Fitting a nanobody to a type VI secretion protein

A tryptophan sits just past a short glycine-histidine-proline loop in the target, a type VI secretion protein from Alcaligenaceae, at a largely helical site dotted with other aromatic side chains. The binder is a nanobody, and each candidate mutates the baseline, the best design so far. All structures and binding outcomes here are computer predictions, and none is measured.

Target sequence, possibly a single domain: MKQPVRISFVFLFAALAACTSAPSPQAADALQQVRDEYAASQFGAVARTVATSDALATAPTPMRVEALKLQAFSYCVIGYRQLCEDSFARILQLQPSFELAPNETGHPQWGPAFRSAKAAQVH

Starting nanobody: QVQLQESGGGLVQAGGSLRLSCAASGRISSFDNMGWYRQAPGKERELVATIGRNGGTNYADSVRGRFTIARDNAKNTVYLQMNSLNPEDTAVYYCNALRMSSDGITIEYYWGQGTQVTVSS

Predicted starting complex, target first:
């Protein structure tokens, strides 16, 4: 009895399930607005757009995590440490295995804030 | 990979001015955001000013109206004009650049080595 076909079948089903969460055009537009605001140093606008967008609130998890990360970065950069940590805590609720990228962990403001949020996370 | 080099720091009397420069090894037009941070002895590194790809700026409240950030893509340089300096502006000033990755998941984030600014009373 050859089992490699069954393994391929399971892999294909998992891949199809992962592709069923297509984002709305409104969610894609809102995330692009967040990216543009961050790139323009409009950190207050980043935080406001993420906090008030219904489309982002119901978006697929990868999009929500990116938006919340840019919100956390924005809060930290402008000196709102507790709000920065709260945004990271929300990311960790959605995706407990989330980590900052290696080139992100050394930032003097959001690096320590993420580590504090991670340490407060209960497994 | 990307290297940033600050220059223009030094000793200046209160009320004086300095102009910091940050040169990049790559083209600065490739970054989404560039800026200046500072760190005084015993304090955390803090934002001073940033400038985005579209020319939008952001300033810390403590420097607003006294400092001006500008970018010159032709000279591949970001400047910080610091006027009306006071002793509380004494710090190491770091140039910073970022580029958002195409996958939207990570930010490439780069620091210079820093330049000392000392404001004597």
């Amino acid at each position: 009895m050859k089992q490699p076909v069954r393994i391929s079948f399971v892999f294909l089903f998992a891949a199809l399930a992962a592709c069923t969460s297509a984002p709305s055009p409104q969610a894609a537009d809102a995330l692009q607005q967040v990216r543009d605001e961050y790139a323009a140093s409009q950190f207050g606008a980043v935080a406001r757009t993420v906090a008030t967008s219904d489309a982002l609130a119901t978006a697929p998890t990868p999009m929500r995590v990116e938006a919340l990360k840019l919100q956390a970065f924005s809060y930290c950069v402008i000196g709102y440490r507790q709000l920065c940590e709260d945004s990271f805590a929300r990311i960790l609720q959605l995706q407990p295995s989330f980590e900052l990228a290696p080139n992100e962990t050394g930032h003097p403001q959001w690096g320590p804030a993420f580590r504090s949020a991670k340490a407060a996370q209960v497994h | 990979q990307v290297q940033l080099q600050e220059s223009g720091g030094g000793l200046v009397q209160a009320g004086g001015s300095l102009r910091l420069s940050c040169a990049a090894s790559g083209r600065i037009s490739s970054f989404d955001n560039m800026g200046w941070y500072r760190q005084a002895p015993g304090k955390e590194r803090e934002l001073v000013a940033t400038i985005g790809r579209n020319g939008g700026t952001n300033y810390a409240d403590s420097v607003r109206g006294r400092f001006t950030i500008a970018r010159d893509n032709a000279k591949n340089t970001v400047y910080l004009q610091m006027n009306s300096l006071n002793p509380e502006d004494t710090a190491v000033y770091y140039c910073n650049a970022l580029r958002m990755s195409s996958d939207g998941i990570t930010i490439e984030y780069y620091w210079g080595q820093g330049t000392q600014v000392t404001v004597s009373s």

Numbering runs sequentially along each chain and follows no antibody scheme. Mutations are always in the nanobody.

Candidate 1. D32→A trims a CDR1 aspartate that rests against target A39. Grafting it onto the baseline leaves the predicted grip about the same. Alanine makes no steady contact, while binder N33 gains a hydrogen bond to the backbone of target Y38. The carboxylate appears dispensable, but the baseline keeps D32.

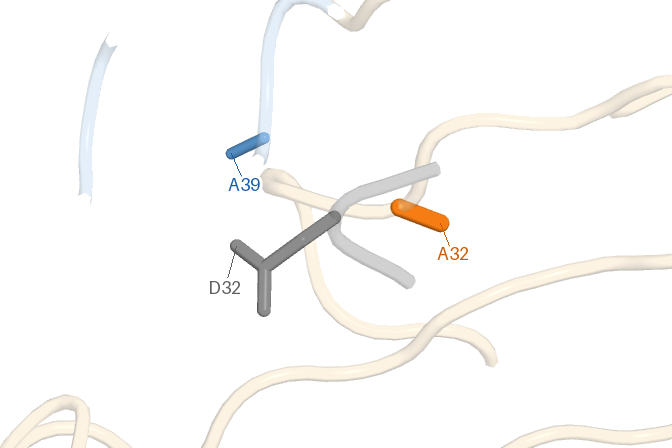
D32→A beside target A39, with the old side chain gray, the new one orange and the target blue. Dashes in these pictures mark polar contacts in a single prediction; the discussion ignores those that don't recur across predictions.

Candidate 2. N54→V puts a branched hydrophobic residue in CDR2, where asparagine only grazes target A40. Following this mutation, the modelled complex is far less stable, with no reliable pose. So faint a contact does not explain the loss. Asparagine may support a turn that valine adopts poorly.

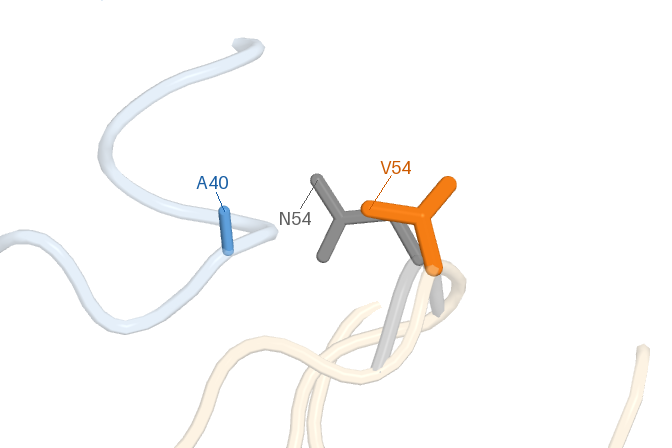
N54→V, laid onto the baseline pose, near target A40.

Candidate 3. T50→D replaces a CDR2 threonine that hydrogen-bonds to target S41. The variant is predicted to bind far less strongly and has no dependable pose. Aspartate can also accept a hydrogen bond, but burying its charge probably costs more than that bond repays.

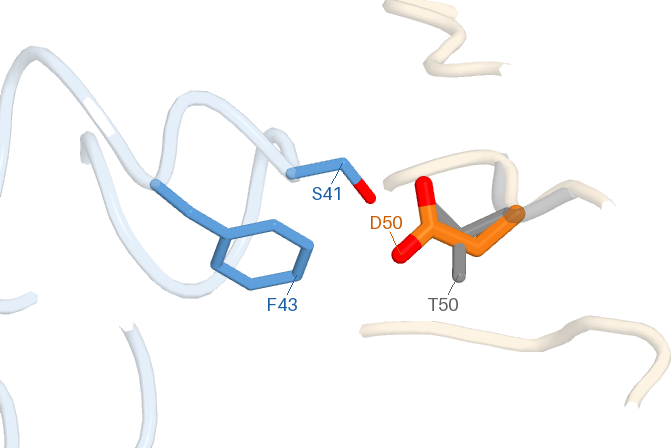
T50→D, laid onto the baseline pose, with target S41 and F43.

Candidate 4. N58→L changes a CDR2 asparagine that lies against target S41 and F43. Grafting it onto the baseline greatly loosens the predicted grip, leaving the binding geometry uncertain. Leucine looks like a natural partner for phenylalanine, but its shape may not fit these surroundings.

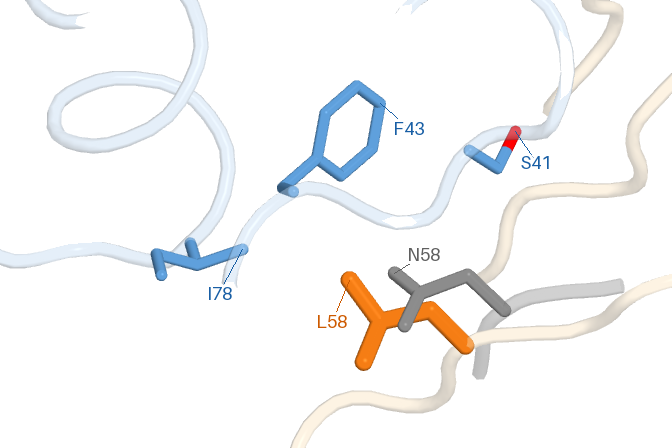
N58→L with target S41, F43 and I78.

Candidate 5. G52→D adds a charged side chain where a CDR2 glycine skims target A39, A40 and S41. Following the mutation, the computed complex is much less stable, and no convincing pose emerges. The gap is probably too tight, and too poor in positive charge, for a carboxylate.

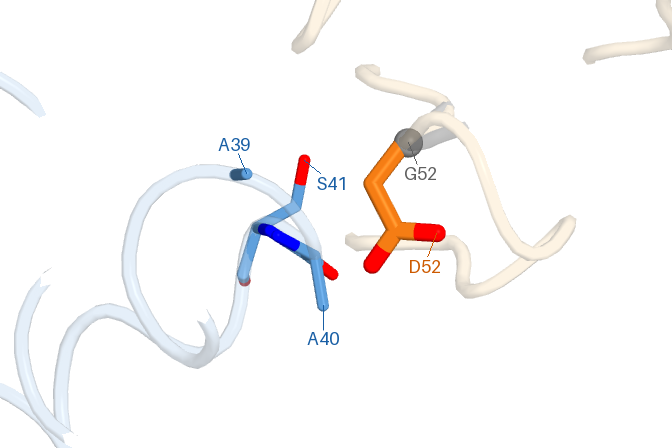
G52→D, laid onto the baseline pose, facing target A39, A40 and S41.

Candidate 6. D32→S gives the aspartate beside target A39 a small polar replacement. The variant is expected to bind less strongly, and its pose is uncertain. Since alanine is tolerated, losing the charge cannot be the whole reason, and the contacts offer no other. The starting design is still the baseline.

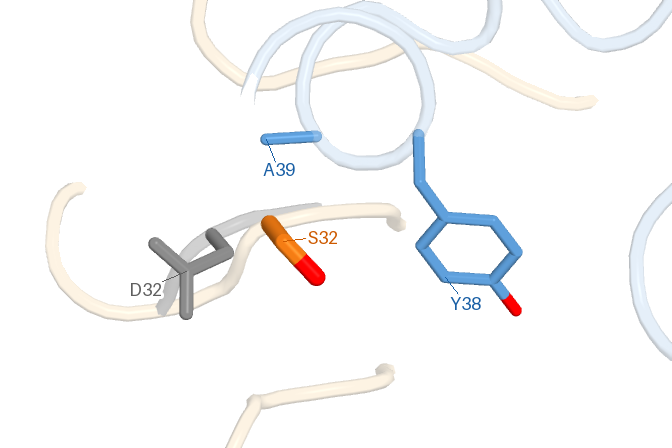
D32→S with target Y38 and A39.

Candidate 7. N33→Q lengthens a CDR1 amide that hydrogen-bonds to target S41 and the backbone of A39. Grafting it onto the baseline greatly improves the predicted grip. Glutamine instead bonds to the backbone of target Y38 and leans on F43, while binder framework residue Y37 gains a hydrogen bond to target H107. The extra methylene probably lets the amide reach a better partner and adds some nonpolar contact. This candidate becomes the baseline.

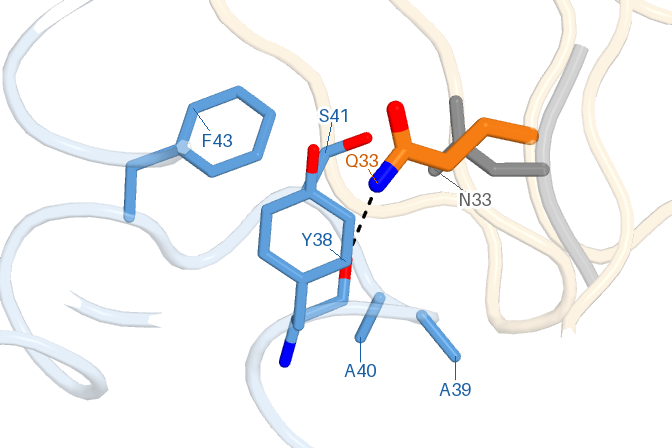
N33→Q with target Y38, A39, A40, S41 and F43.

Candidate 8. D32→L places a larger hydrophobic residue at the contact with target A39. Following this mutation, the modelled complex is far less stable and lacks a trustworthy pose. Leucine may crowd the site or disturb CDR1, although size would not account for the serine result. D32 stays.

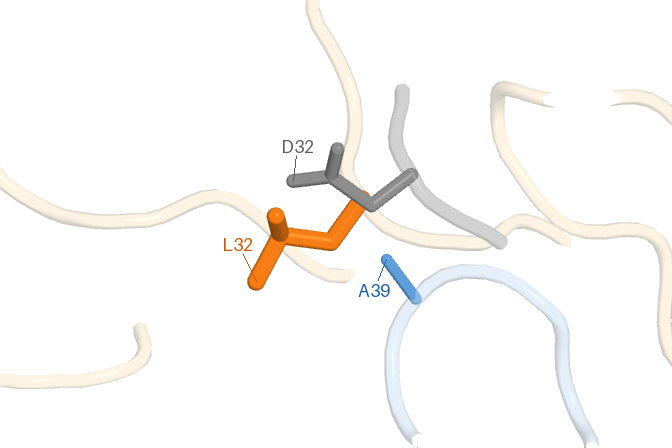
D32→L beside target A39.

Candidate 9. N58→V replaces an asparagine that, in the current baseline, rests on target F43. The variant is predicted to bind more strongly. Valine keeps that contact, binder T50 also settles against F43, and binder L98 meets target Y38. Valine's branching suits a β-strand and may seat it better than leucine, though leucine was tried before Q33 was present. V58 is carried forward.

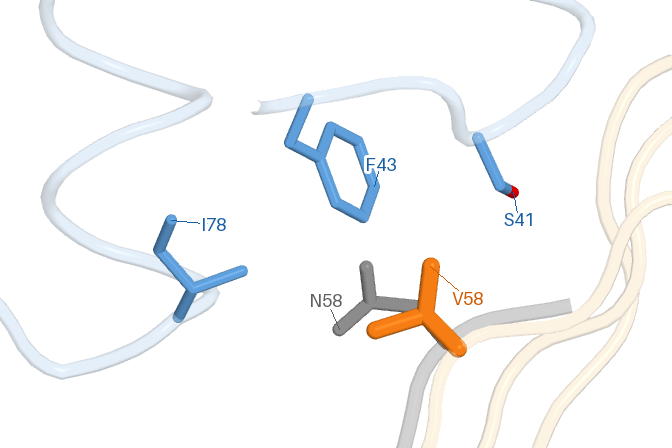
N58→V with target S41, F43 and I78.

Candidate 10. E108→Y exchanges a CDR3 glutamate that just brushes target N103 for an aromatic residue. Grafting it onto the baseline loosens the predicted grip. Tyrosine is equally distant from N103, although binder D103 gains a backbone hydrogen bond to target R35. The ring finds no surface to cover, but the contacts do not explain the decline.

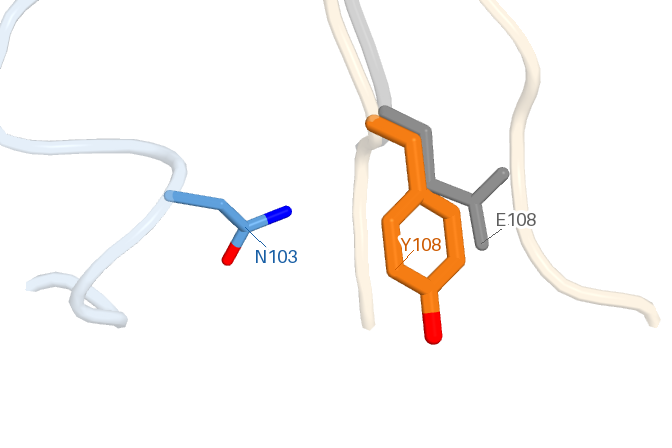
E108→Y near target N103.

Candidate 11. Q33→L removes the amide that bonds to the backbone of target Y38, on a side chain that also touches F43. Following the mutation, the computed complex is much less stable, with no well-defined pose. Leucine offers nonpolar surface but no side-chain hydrogen bond. Both asparagine and glutamine bond to the target backbone, which suggests that this position needs a polar tip.

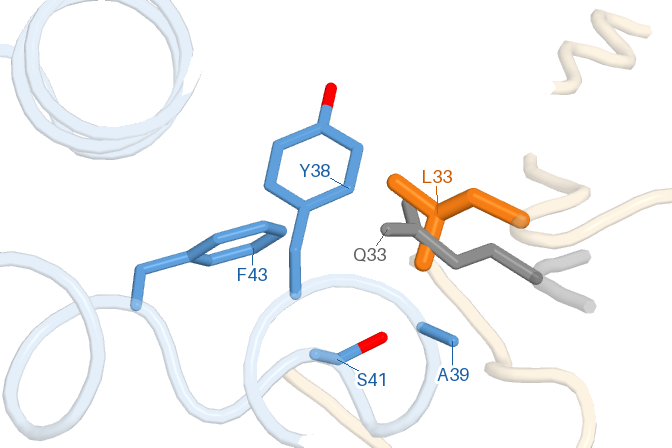
Q33→L with target Y38, A39, S41 and F43.

Candidate 12. V58→Y enlarges the residue lying on target F43. The variant is expected to bind more strongly. Tyrosine retains F43 and extends to target I78. Elsewhere, binder Y109 gains contact with target N103, while binder T50 loses F43. A flat ring probably covers this hydrophobic patch more fully, and in a way that leucine's forked tip could not. Y58 joins the baseline.

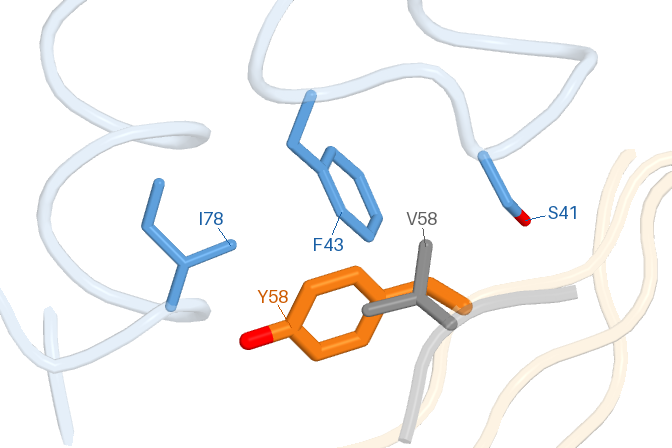
V58→Y with target S41, F43 and I78.

Candidate 13. G52→P, R53→S and G104→D arrive together. In CDR2, G52 skims target A39, A40 and S41, and R53 grazes A39. In CDR3, G104 lies at the edge of contact with target R35 and E66. Grafting the trio onto the baseline greatly loosens the predicted grip and leaves no reliable pose. Proline could distort CDR2, or aspartate could be repelled by E66, but no single mutation can be blamed.

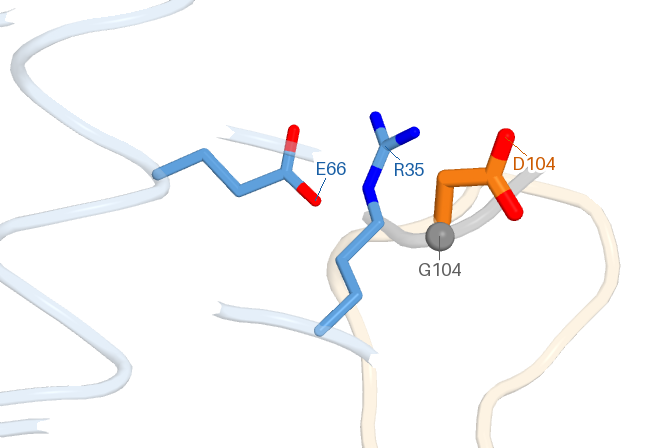
G104→D, laid onto the baseline pose, with target R35 and E66.

Candidate 14. T57→P, L98→F and Y109→T are combined. Binder T57 grazes target A40 and S41, and binder L98 now only brushes target Y38 and W110. Binder Y109 lies against target N103, E104, H107 and W110 and bonds to the backbone of G106 and H107. Following these mutations, the modelled complex is far less stable. Phenylalanine nestles among target Y38, F73 and W110, but threonine keeps only E104, and proline merely grazes S41. Binder Q33 and Y37 gain contacts, while the links from binder D32, T50 and M100 to target A39, S41 and R35, respectively, disappear. The interface seems to shift, for reasons that cannot be assigned to one mutation.

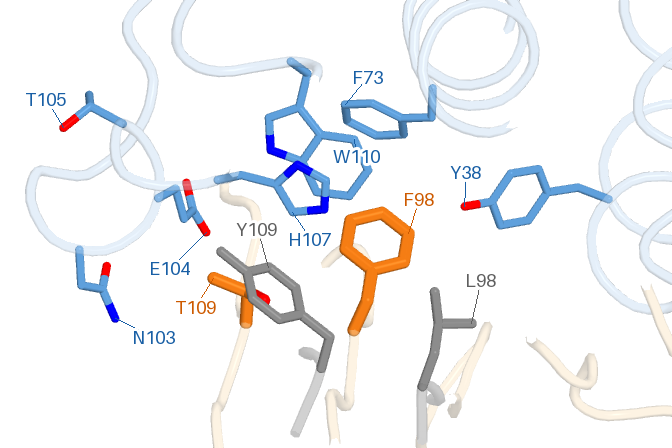
Y109→T and L98→F with target Y38, F73, N103, E104, T105, H107 and W110.

Candidate 15. G52→A, D103→G and I105→R form another combination. Binder G52 skims target A39 to S41, D103 barely reaches target R35, and I105 makes a backbone hydrogen bond to target K69. The variant is predicted to bind more strongly. Alanine rests on target A40, glycine bonds through its backbone to R35, and arginine preserves the K69 bond. Binder M100 gains target Y38, I107 gains target W110, and Y109 bonds to the backbone of target N103, though Q33 loses F43. A methyl may fill the CDR2 gap while glycine lets CDR3 settle closer, but the credit cannot be divided. All three mutations enter the baseline.

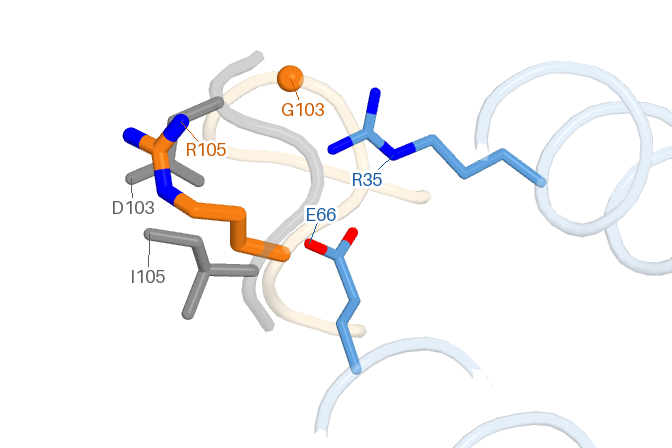
I105→R and D103→G with target R35 and E66.

Candidate 16. A52→V enlarges the side chain resting on target A40. Grafting it onto the baseline loosens the predicted grip. Valine still touches A40, and binder Q33 gains a bond to target S41. Binder L47 picks up target F43 but loses its backbone bond to target Q109. The extra bulk probably nudges the nanobody out of place, consistent with a gap that takes little more than a methyl. A52 stays.

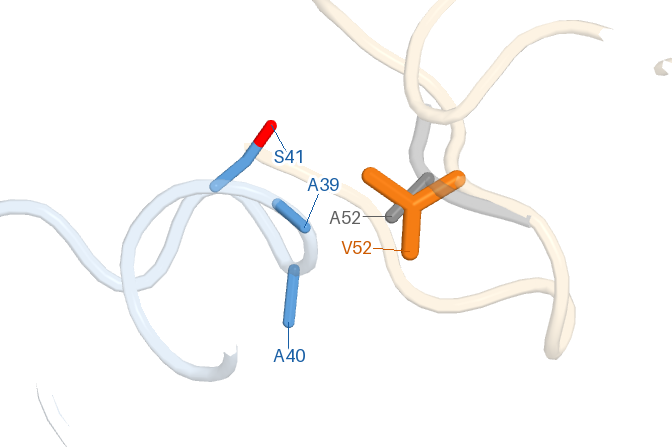
A52→V facing target A39, A40 and S41.

Candidate 17. Y109→N shrinks a tyrosine that lies against target N103, E104, H107 and W110 and bonds to the backbone of N103, E104, G106 and H107. Following the mutation, the computed complex is about equally stable. Asparagine only brushes target N103, H107 and W110. Binder E108 gains contact with target N103, and binder I107 loses its backbone bond there. The contacts do not explain this tolerance, which cautions against blaming Y109→T alone for candidate 14. The baseline keeps Y109.

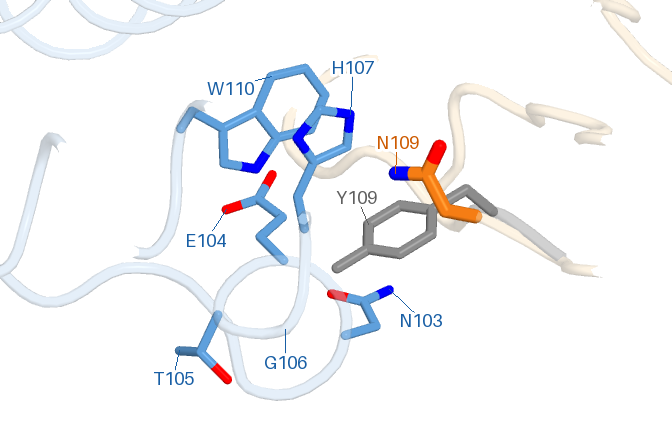
Y109→N with target N103, E104, T105, G106, H107 and W110.

The best design overall is candidate 15, which differs from the start by N33→Q, G52→A, N58→Y, D103→G and I105→R. It is predicted to bind far better than the starting nanobody, with a confidently modelled interface.

Final nanobody: QVQLQESGGGLVQAGGSLRLSCAASGRISSFDQMGWYRQAPGKERELVATIARNGGTYYADSVRGRFTIARDNAKNTVYLQMNSLNPEDTAVYYCNALRMSSGGRTIEYYWGQGTQVTVSS

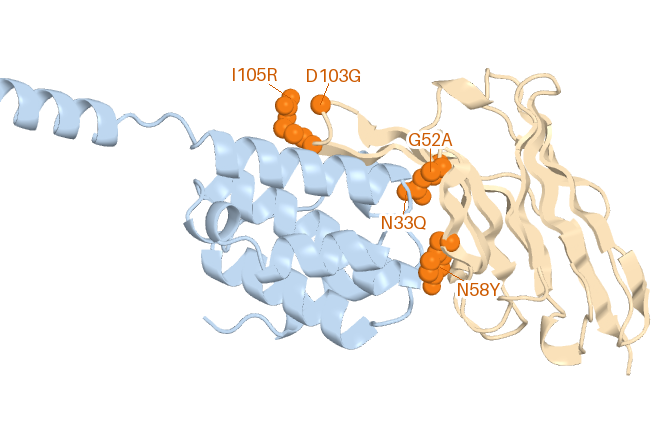
The final complex, with the target pale blue, the nanobody pale orange and side chains that differ from the start shown as orange spheres.

The predictions favor a close fit along target Y38 to F43. At binder position 33 they prefer glutamine, whose amide reaches the Y38 backbone. At 58 they prefer tyrosine, spanning target F43 and I78. Position 50 suits a neutral threonine bonded to target S41, and 52 suits a very small residue against target A40, with alanine succeeding as part of a combination.

In CDR3, the favored design lays hydrophobic L98, M100 and I107 against target Y38, with I107 also reaching F73 and W110. Binder G103 and R105 make backbone bonds to target R35 and K69. The framework contributes too, with binder Y37 at target H107, L47 at V77, R45 and W111 at P108, and E44 in a salt bridge with R81. Most of these residues are never varied alone, so their importance is inferred, and Y109 shows that a residue rich in contacts can be replaceable.

The predictions disfavor aspartate at binder positions 50 and 52, valine at 52 and 54, leucine at 32 and 33, serine at 32 and tyrosine at 108. Leucine at 58 also fares poorly in the starting design. Added hydrophobic surface is favored where its shape matches a patch on the target and it leaves the polar anchor at position 33 intact.